# Nanobody substitutions against a MerR-like DNA binding protein

The target was a MerR-like DNA binding protein from Shinella.

Target sequence: MANPSPPSGGCFTVPAWWTKPTFNLSEVSQFLGMPISTVSYWLTLARAAGLEVGDHSGNRTSYSCHTVFALSLLAKLRIRRVRINADVVVAAFGFAGLPGPRPVPCNGDWVVFDDDASLTVPAWLCWTAVRAWATKTHGTAHA

Starting nanobody, numbered sequentially along the chain: DVQLVESGGGLVQPGGSLRLSCAASESIYGILKIAWYRQGPGEQRELVAVISVAGRTTYADSVKGRFTISRDNAKNMVYLLMSNLRPEDTAVYYCNRLDDRPWGQGTQVTVSS

Co-folded model of the target and the binder:
Amino acid sequence: MANPSPPSGGCFTVPAWWTKPTFNLSEVSQFLGMPISTVSYWLTLARAAGLEVGDHSGNRTSYSCHTVFALSLLAKLRIRRVRINADVVVAAFGFAGLPGPRPVPCNGDWVVFDDDASLTVPAWLCWTAVRAWATKTHGTAHA
Amino acid sequence: DVQLVESGGGLVQPGGSLRLSCAASESIYGILKIAWYRQGPGEQRELVAVISVAGRTTYADSVKGRFTISRDNAKNMVYLLMSNLRPEDTAVYYCNRLDDRPWGQGTQVTVSS
Repeated sequence: MANPSPPSGGCFTVPAWWTKPTFNLSEVSQFLGMPISTVSYWLTLARAAGLEVGDHSGNRTSYSCHTVFALSLLAKLRIRRVRINADVVVAAFGFAGLPGPRPVPCNGDWVVFDDDASLTVPAWLCWTAVRAWATKTHGTAHA
Repeated sequence: DVQLVESGGGLVQPGGSLRLSCAASESIYGILKIAWYRQGPGEQRELVAVISVAGRTTYADSVKGRFTISRDNAKNMVYLLMSNLRPEDTAVYYCNRLDDRPWGQGTQVTVSS
């Protein structure tokens, strides 16, 4: 996949289905390329910090693209061997706009400080990957 | 580019209290750690308190038990509540991302009778 330049000074258009709970944990884990146990642990940290993630219906939990985007940021850090603790999880979810109404990233990357260094996560690439993947399920490119 | 602007400084008597505010121009949810620093006359800038995005705090020994750092991520605010102030707390106080630049103008705190 090519590395397109992020929009200058603008924001991505958020599909109407972005916050709709759609995907189970297995589908999310498969998309992220992360073990189910790893993704489940990150969600546990988020919930322990007071974030309401996932829609519980009966014995099933569904996740929105909004949540999957936050998890994709963590996946990028994990690949770089960054320790994923509760602070990193909360920061990723907050950057992704959870729990607030803040839209998904407009421009630029998420910068994470890890002791002596800053790490850059290509947030716009993560977002577009989630959107492309989720479009296969929602079946349309309309907002 | 997040800008952090300090306010709430002033003149206060020893033993008094003061609350400093740090207003961010953008969301601070993505900022892992935010800190208050201070610089007294002729001194080097020193770290006073740190708060993580999840609410974990650490304090310099000189202020432990007297100062409280807090953050309101939804309102993009960070605070420093200073109690039992002493003349040696006189300094310009700065709010910033941990070890990040550039620095703001700061807010002057003067503890004097």

All structures and effects described here were computed, and none was confirmed by experiment.

## CDR3 and CDR2

The first mutant carried D99N in CDR3, where the nanobody's Asp99 had no consistent contact with the target. Computed binding stayed about level, and the starting design remained the template. Asn99 found no partner either. The modelled pose did move, giving the binder's Gly30 and Leu32 backbone hydrogen bonds with target Asp114, and its Arg97 a salt bridge with Asp115. Why these brought no gain was unclear.

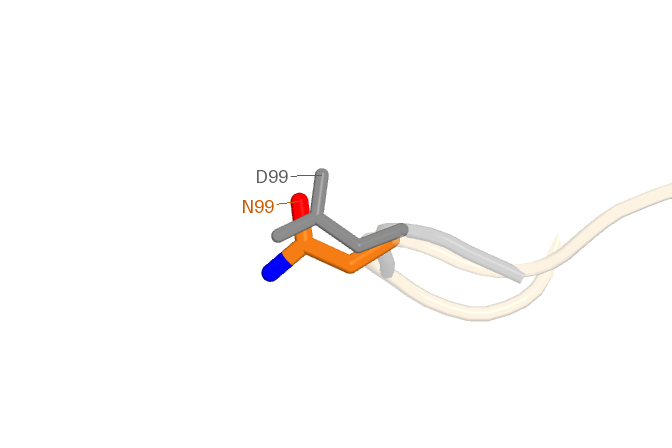
D99N with the old binder laid onto the new pose and no target residue near enough to draw; close-ups show old side chains in gray, new ones in orange and target residues in blue. Throughout, dashed lines are the polar contacts of just the one model drawn; some don't hold up in repeat predictions, and the text doesn't count them.

V53L changed a CDR2 valine that lay against Asp87, Val90 and Ala91 on a target helix. The predicted effect was strongly negative. No reliable pose emerged, so there were no new contacts to read. Leucine reaches farther than valine, and a plausible explanation was that the helix left no room for the extra length.

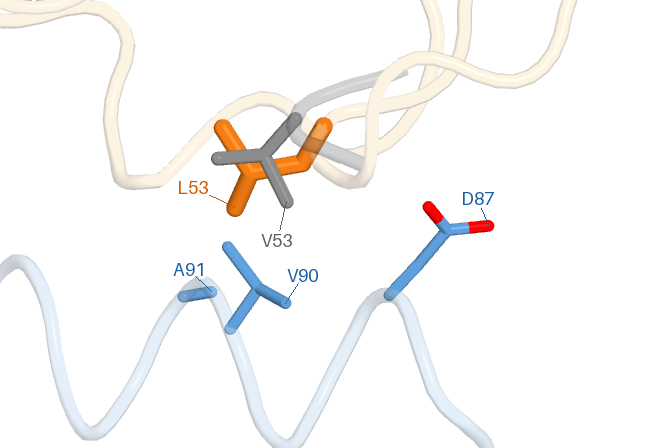
V53L with target residues Asp87, Val90 and Ala91.

R97K replaced the CDR3 arginine that rested on the target's Phe113. Predicted binding was essentially unchanged, and the template kept its arginine. Lys97 only grazed Phe113, which suggested that arginine's packing on this ring was worth little in the starting pose.

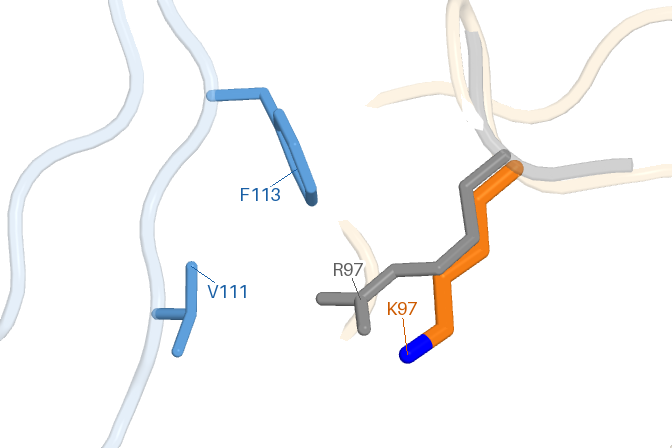
R97K with target residues Val111 and Phe113.

R56Y/R97D removed two binder arginines: Arg56 in CDR2, which just brushed target Asp87, and Arg97, with its Phe113 contact. Computed binding fell sharply, and the mutant could not be placed with confidence. Losing two positive charges and adding a negative one probably suited this acidic surface poorly, although the two substitutions could not be judged separately.

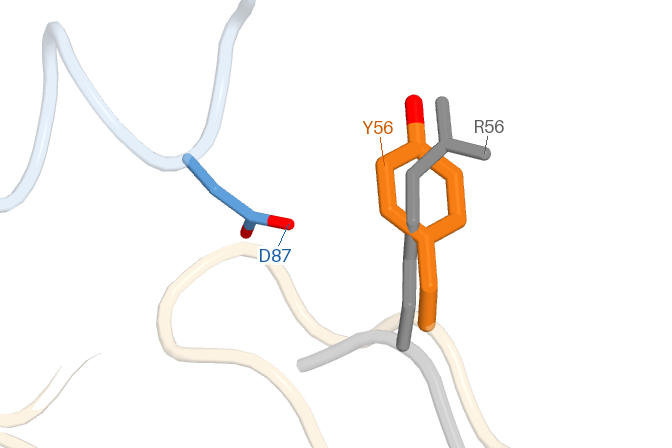
R56Y with target residue Asp87.

## CDR1 and the residues facing the target helix

In G30L/V53R, one substitution replaced CDR1's Gly30, which made a backbone hydrogen bond to target Trp110, and the other replaced Val53 against the helix. This mutant was predicted to bind much worse and had no trustworthy pose. A long arginine at 53 fitted the crowding explanation offered for leucine there, but Leu30 may have contributed as well.

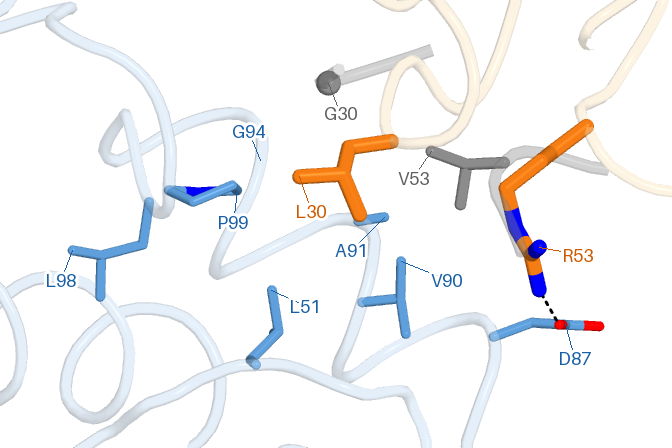
G30L/V53R with target residues including Asp87, Val90, Ala91 and Gly94.

G30V altered the same glycine, the partner of target Trp110, on its own. Computed binding went up, and this mutant became the template. In a shifted pose, Val30 packed against the target's Phe113 and formed a backbone-to-backbone hydrogen bond with Asp114. The binder's Leu32 also gained a backbone hydrogen bond to Asp114, while its Asp1 came close to the like-charged Asp115.

Similar backbone bonds had appeared with D99N without benefit, so the side chain was the likelier source of the gain. Valine offers a compact nonpolar surface to an aromatic ring where glycine offers none, and it also restricts the loop's flexibility.

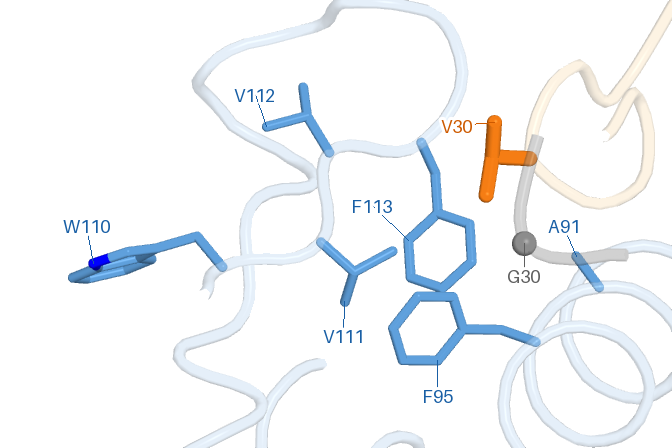
G30V with target residues including Phe95, Trp110, Val112 and Phe113.

V53S/R97K came next. In the new template, the binder's Val53 touched target Asp87 and Val90, and its Arg97 was only in glancing contact with Asp114 and Asp115. The predicted effect was positive, and both substitutions were carried forward.

Ser53 hydrogen-bonded to the backbone of Asp87, and Lys97 formed a salt bridge with Asp115. The nanobody's N-terminus settled against Asp115 too, through Asp1 packing and a Val2 backbone hydrogen bond. Its Val30 reached target Phe95, while its Tyr29 lost contact with Val90. A small hydroxyl side chain plausibly suited the close approach to the helix, and lysine complemented the acidic loop. R97K alone had been neutral, but in a different pose, so the credit could not be handed to serine alone.

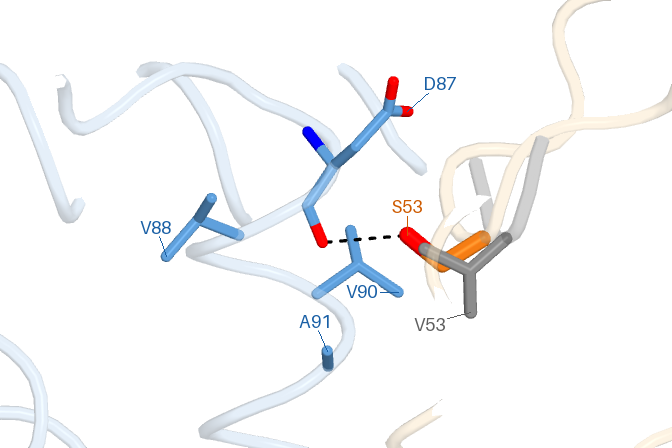
V53S with target residues Asp87, Val88, Val90 and Ala91.

Y29W enlarged the CDR1 aromatic residue lying over target Gly94. Computed binding hardly moved, so the template retained tyrosine. Trp29 covered Gly94 and also reached Pro99. A glycine in a helix leaves a shallow surface on which a flat ring can rest, and either ring apparently served about equally well.

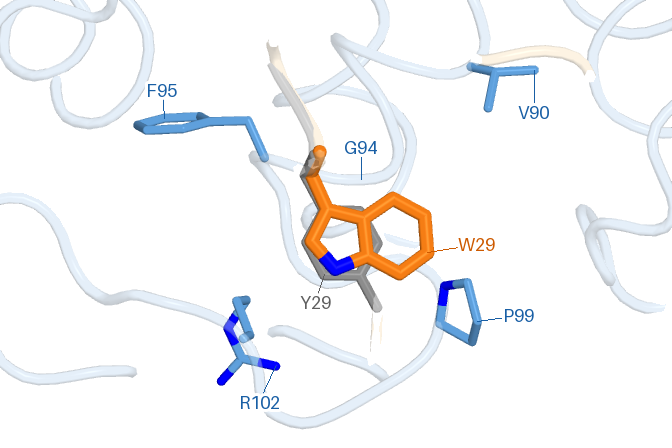
Y29W with target residues including Gly94, Phe95 and Pro99.

V30I/A54V enlarged two small binder residues. Val30 sat against target Phe95 and Phe113 and shared a backbone hydrogen bond with Asp114. Ala54 touched Ala86, Asp87 and Val90, with a backbone hydrogen bond to Asp87. The predicted effect was negative by a wide margin.

Both new residues kept those contacts, and Ile30 added target Val111. The only loss was the packing of the binder's Ile31 on Asp114, which hardly explained so large a drop. Strain at one or both snug sites was a possibility.

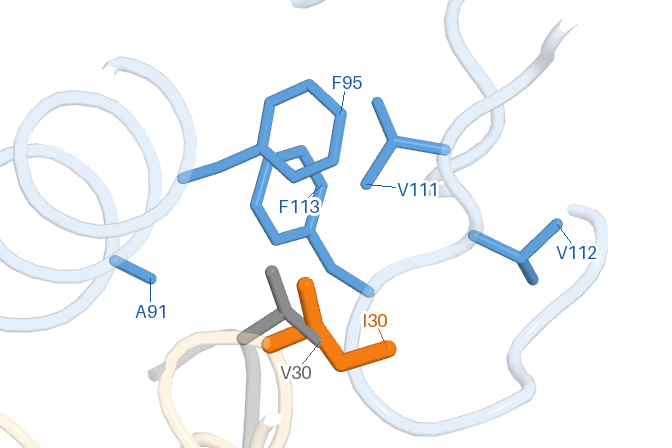
V30I with target residues including Phe95, Val111 and Phe113.

S52T/A54L changed two CDR2 residues at the helix: Ser52, which hydrogen-bonded to target Asp87, and Ala54, nestled against Ala86, Asp87 and Val90. Computed binding dropped steeply, and no dependable pose was found. Threonine retains a hydroxyl but adds a methyl group, and leucine is much larger than alanine. Either could have kept the loop from approaching the helix closely.

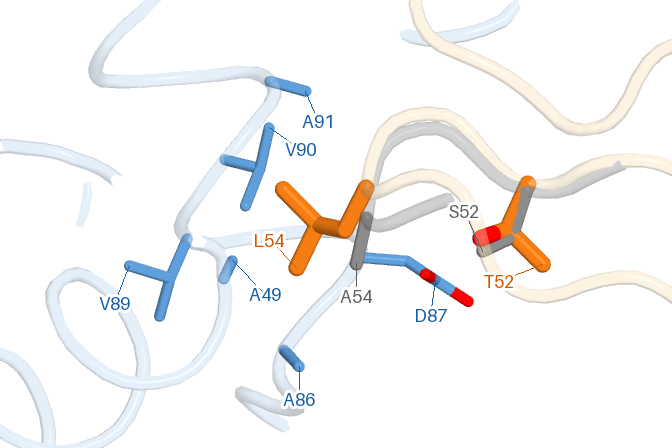
S52T/A54L laid onto the template's pose, with target residues including Ala86, Asp87 and Val90.

## The phenylalanine patch and the target's aspartates

V30H/K97Y replaced the binder's valine on target Phe95 and Phe113, together with the lysine that paired with Asp115. The mutant was predicted to bind far worse. His30 merely skimmed Ala91, and Tyr97 had no lasting contact. The N-terminal contacts with Asp115 disappeared as well. A larger, polar ring at 30 and an uncharged residue at 97 had probably loosened the hold on this region, in unknown proportions.

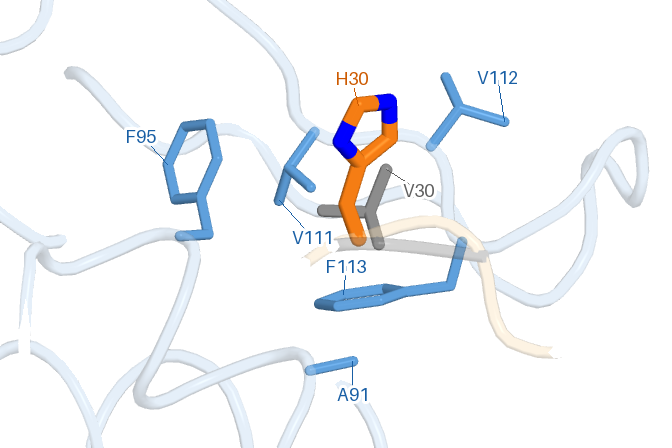
V30H with target residues including Ala91, Phe95 and Phe113.

S27I/S52A removed two binder hydroxyls. Ser27 in CDR1 had scarcely reached target Arg102, whereas Ser52 supplied a hydrogen bond to Asp87. Computed binding went down, and the template stood.

The pose shifted, with Ile27 packing on target Pro103 and Ala52 left in only marginal contact with Asp87. The binder's Ile28 formed a backbone hydrogen bond with Val112, its Tyr29 moved from Gly94 to Val112, and its Val2 replaced Asp1 in packing on Asp115. Alanine cannot reproduce serine's side-chain hydrogen bond, a reasonable cause of the decline, though Ile27 could also have drawn CDR1 out of position.

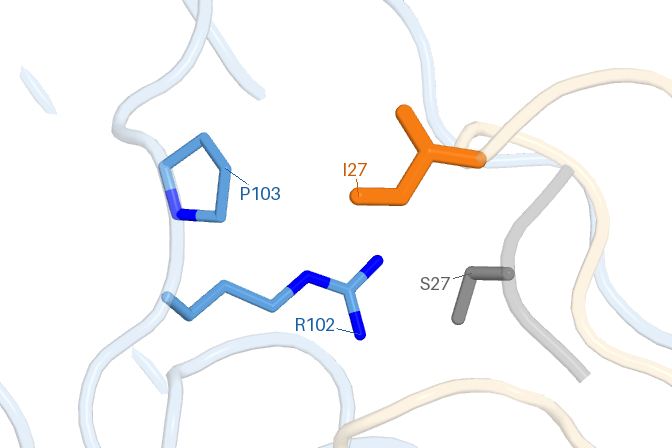
S27I with the old binder laid onto the new pose, beside target residues Arg102 and Pro103.

V30T/D100R exchanged the valine on the two target phenylalanines for a polar residue of similar shape, and reversed the charge of CDR3's Asp100, which had no regular target partner. The pair was predicted to bind better and became the template.

Thr30 preserved the packing on Phe95 and Phe113 and the backbone bond with Asp114, and added a hydrogen bond to the backbone of target Val112. Arg100 formed a salt bridge with Asp114 and a hydrogen bond to its backbone. The binder's Leu32 also gained packing on Asp87. Threonine's hydroxyl could satisfy a backbone group without adding bulk, while arginine put a positive charge beside the acidic loop. Both were plausible contributors, and this mutant did not separate them.

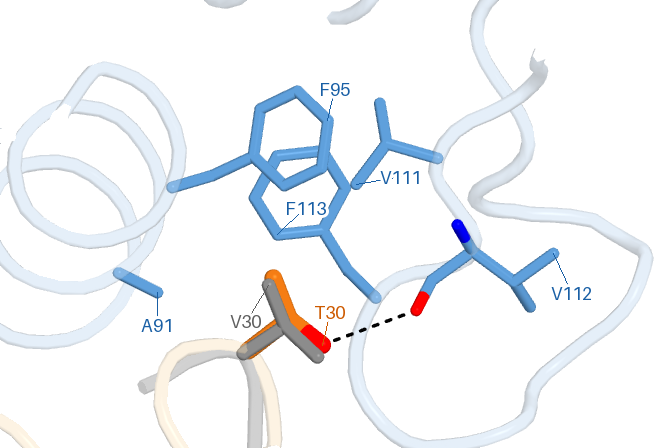
V30T with target residues including Phe95, Val112 and Phe113.

S52H/R100L altered the binder's Ser52, bonded to target Asp87, and its Arg100, bonded to Asp114. A large fall in computed binding followed, with no credible pose. Leucine could make neither of arginine's polar interactions, and histidine was probably too bulky to stand in for serine beside the helix.

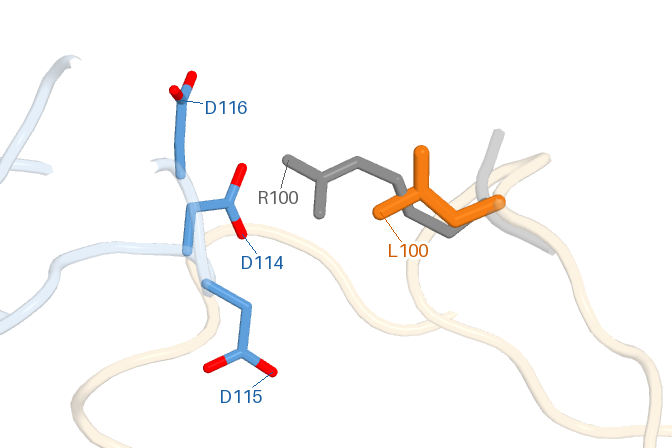
R100L laid onto the template's pose, with target residues Asp114, Asp115 and Asp116.

## Contacts along the helix and at Asp114

Y29H/A54R replaced the binder's tyrosine over target Gly94 and its alanine against Ala86, Asp87 and Val90. The predicted effect was heavily negative, and the binder's position was left uncertain. Arginine near Asp87 might look attractive by charge, but the space occupied by alanine probably could not hold it. The smaller, more polar His29 may also have covered Gly94 less well.

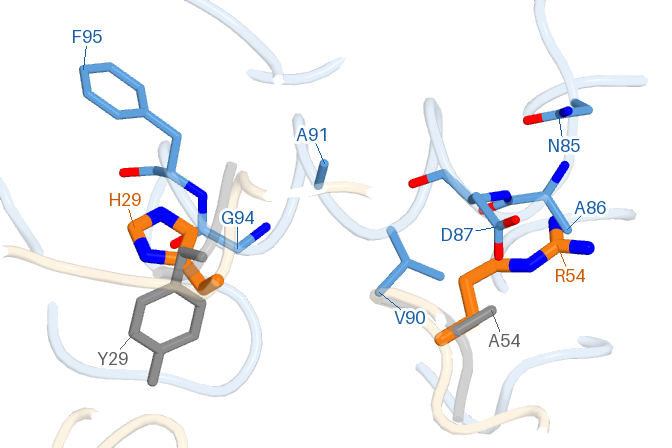
Y29H/A54R laid onto the template's pose, with target residues including Ala86, Asp87, Val90 and Gly94.

Y29G/A54V acted on the same two helix contacts, removing the ring over Gly94 and putting a branched side chain beside Ala86, Asp87 and Val90. Computed binding went down a long way, again without a convincing pose. Every mutant that enlarged Ala54 had fared badly, which pointed to a size limit there. Each also carried another substitution, however, and here the loss of the tyrosine could have been costly in itself.

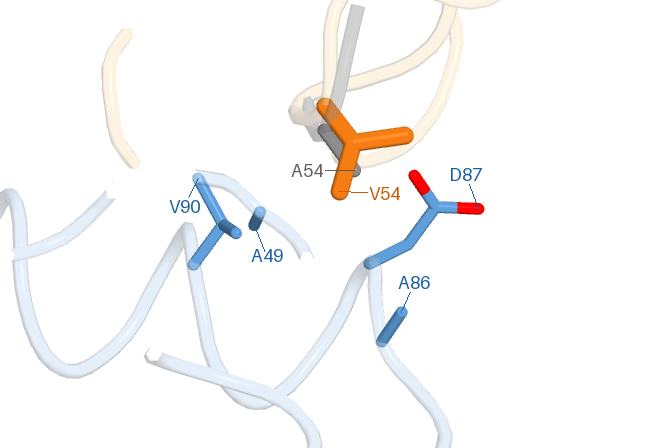
A54V with target residues including Ala86, Asp87 and Val90.

R100Q replaced the binder's arginine that engaged both the side chain and the backbone of target Asp114. This mutant was predicted to bind worse, so arginine stayed. Gln100 retained the hydrogen bond to the backbone but lost the salt bridge. As a single substitution, it gave fairly direct support to the idea that positive charge mattered at this position.

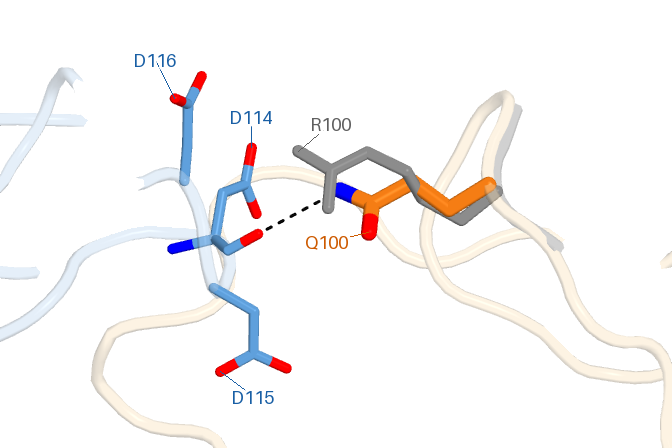
R100Q with target residues Asp114, Asp115 and Asp116.

## The interface as a whole

The best design was the template produced by V30T/D100R, which differed from the starting nanobody by G30T/V53S/R97K/D100R. It was predicted to bind far better than the start, and its interface was modelled with confidence.

Best design: DVQLVESGGGLVQPGGSLRLSCAASESIYTILKIAWYRQGPGEQRELVAVISSAGRTTYADSVKGRFTISRDNAKNMVYLLMSNLRPEDTAVYYCNKLDRRPWGQGTQVTVSS

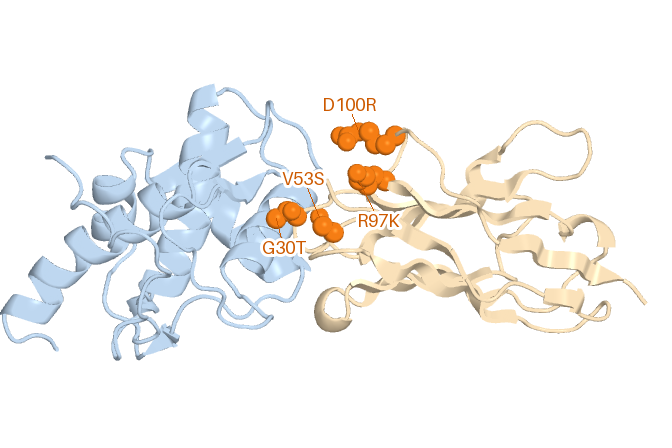
The whole final complex, with the target in pale blue, the binder in pale orange and the side chains that differ from the start as orange spheres.

Against the target helix around Asp87, the predictions favored small CDR2 residues: Ser52 and Ser53 for hydrogen bonds to that aspartate, and Ala54 for close packing. Over target Gly94, tyrosine and tryptophan did equally well at binder position 29. Position 30 was best served by a compact branched residue, valine or threonine, against Phe95 and Phe113, with the CDR1 backbone at 30 and 32 bonded to Asp114. At the acidic loop, the predictions favored positive CDR3 side chains, with Lys97 facing target Asp115 and Arg100 facing Asp114.

They argued against extra bulk at binder positions 52 to 54, side chains larger than valine at 30, loss of the Ser52 hydroxyl or the large ring at 29, and removal of positive charge at 97 or 100. Of these cautions, the ones about leucine at 53 and glutamine at 100 rested on single substitutions. The others came from paired changes and were less certain.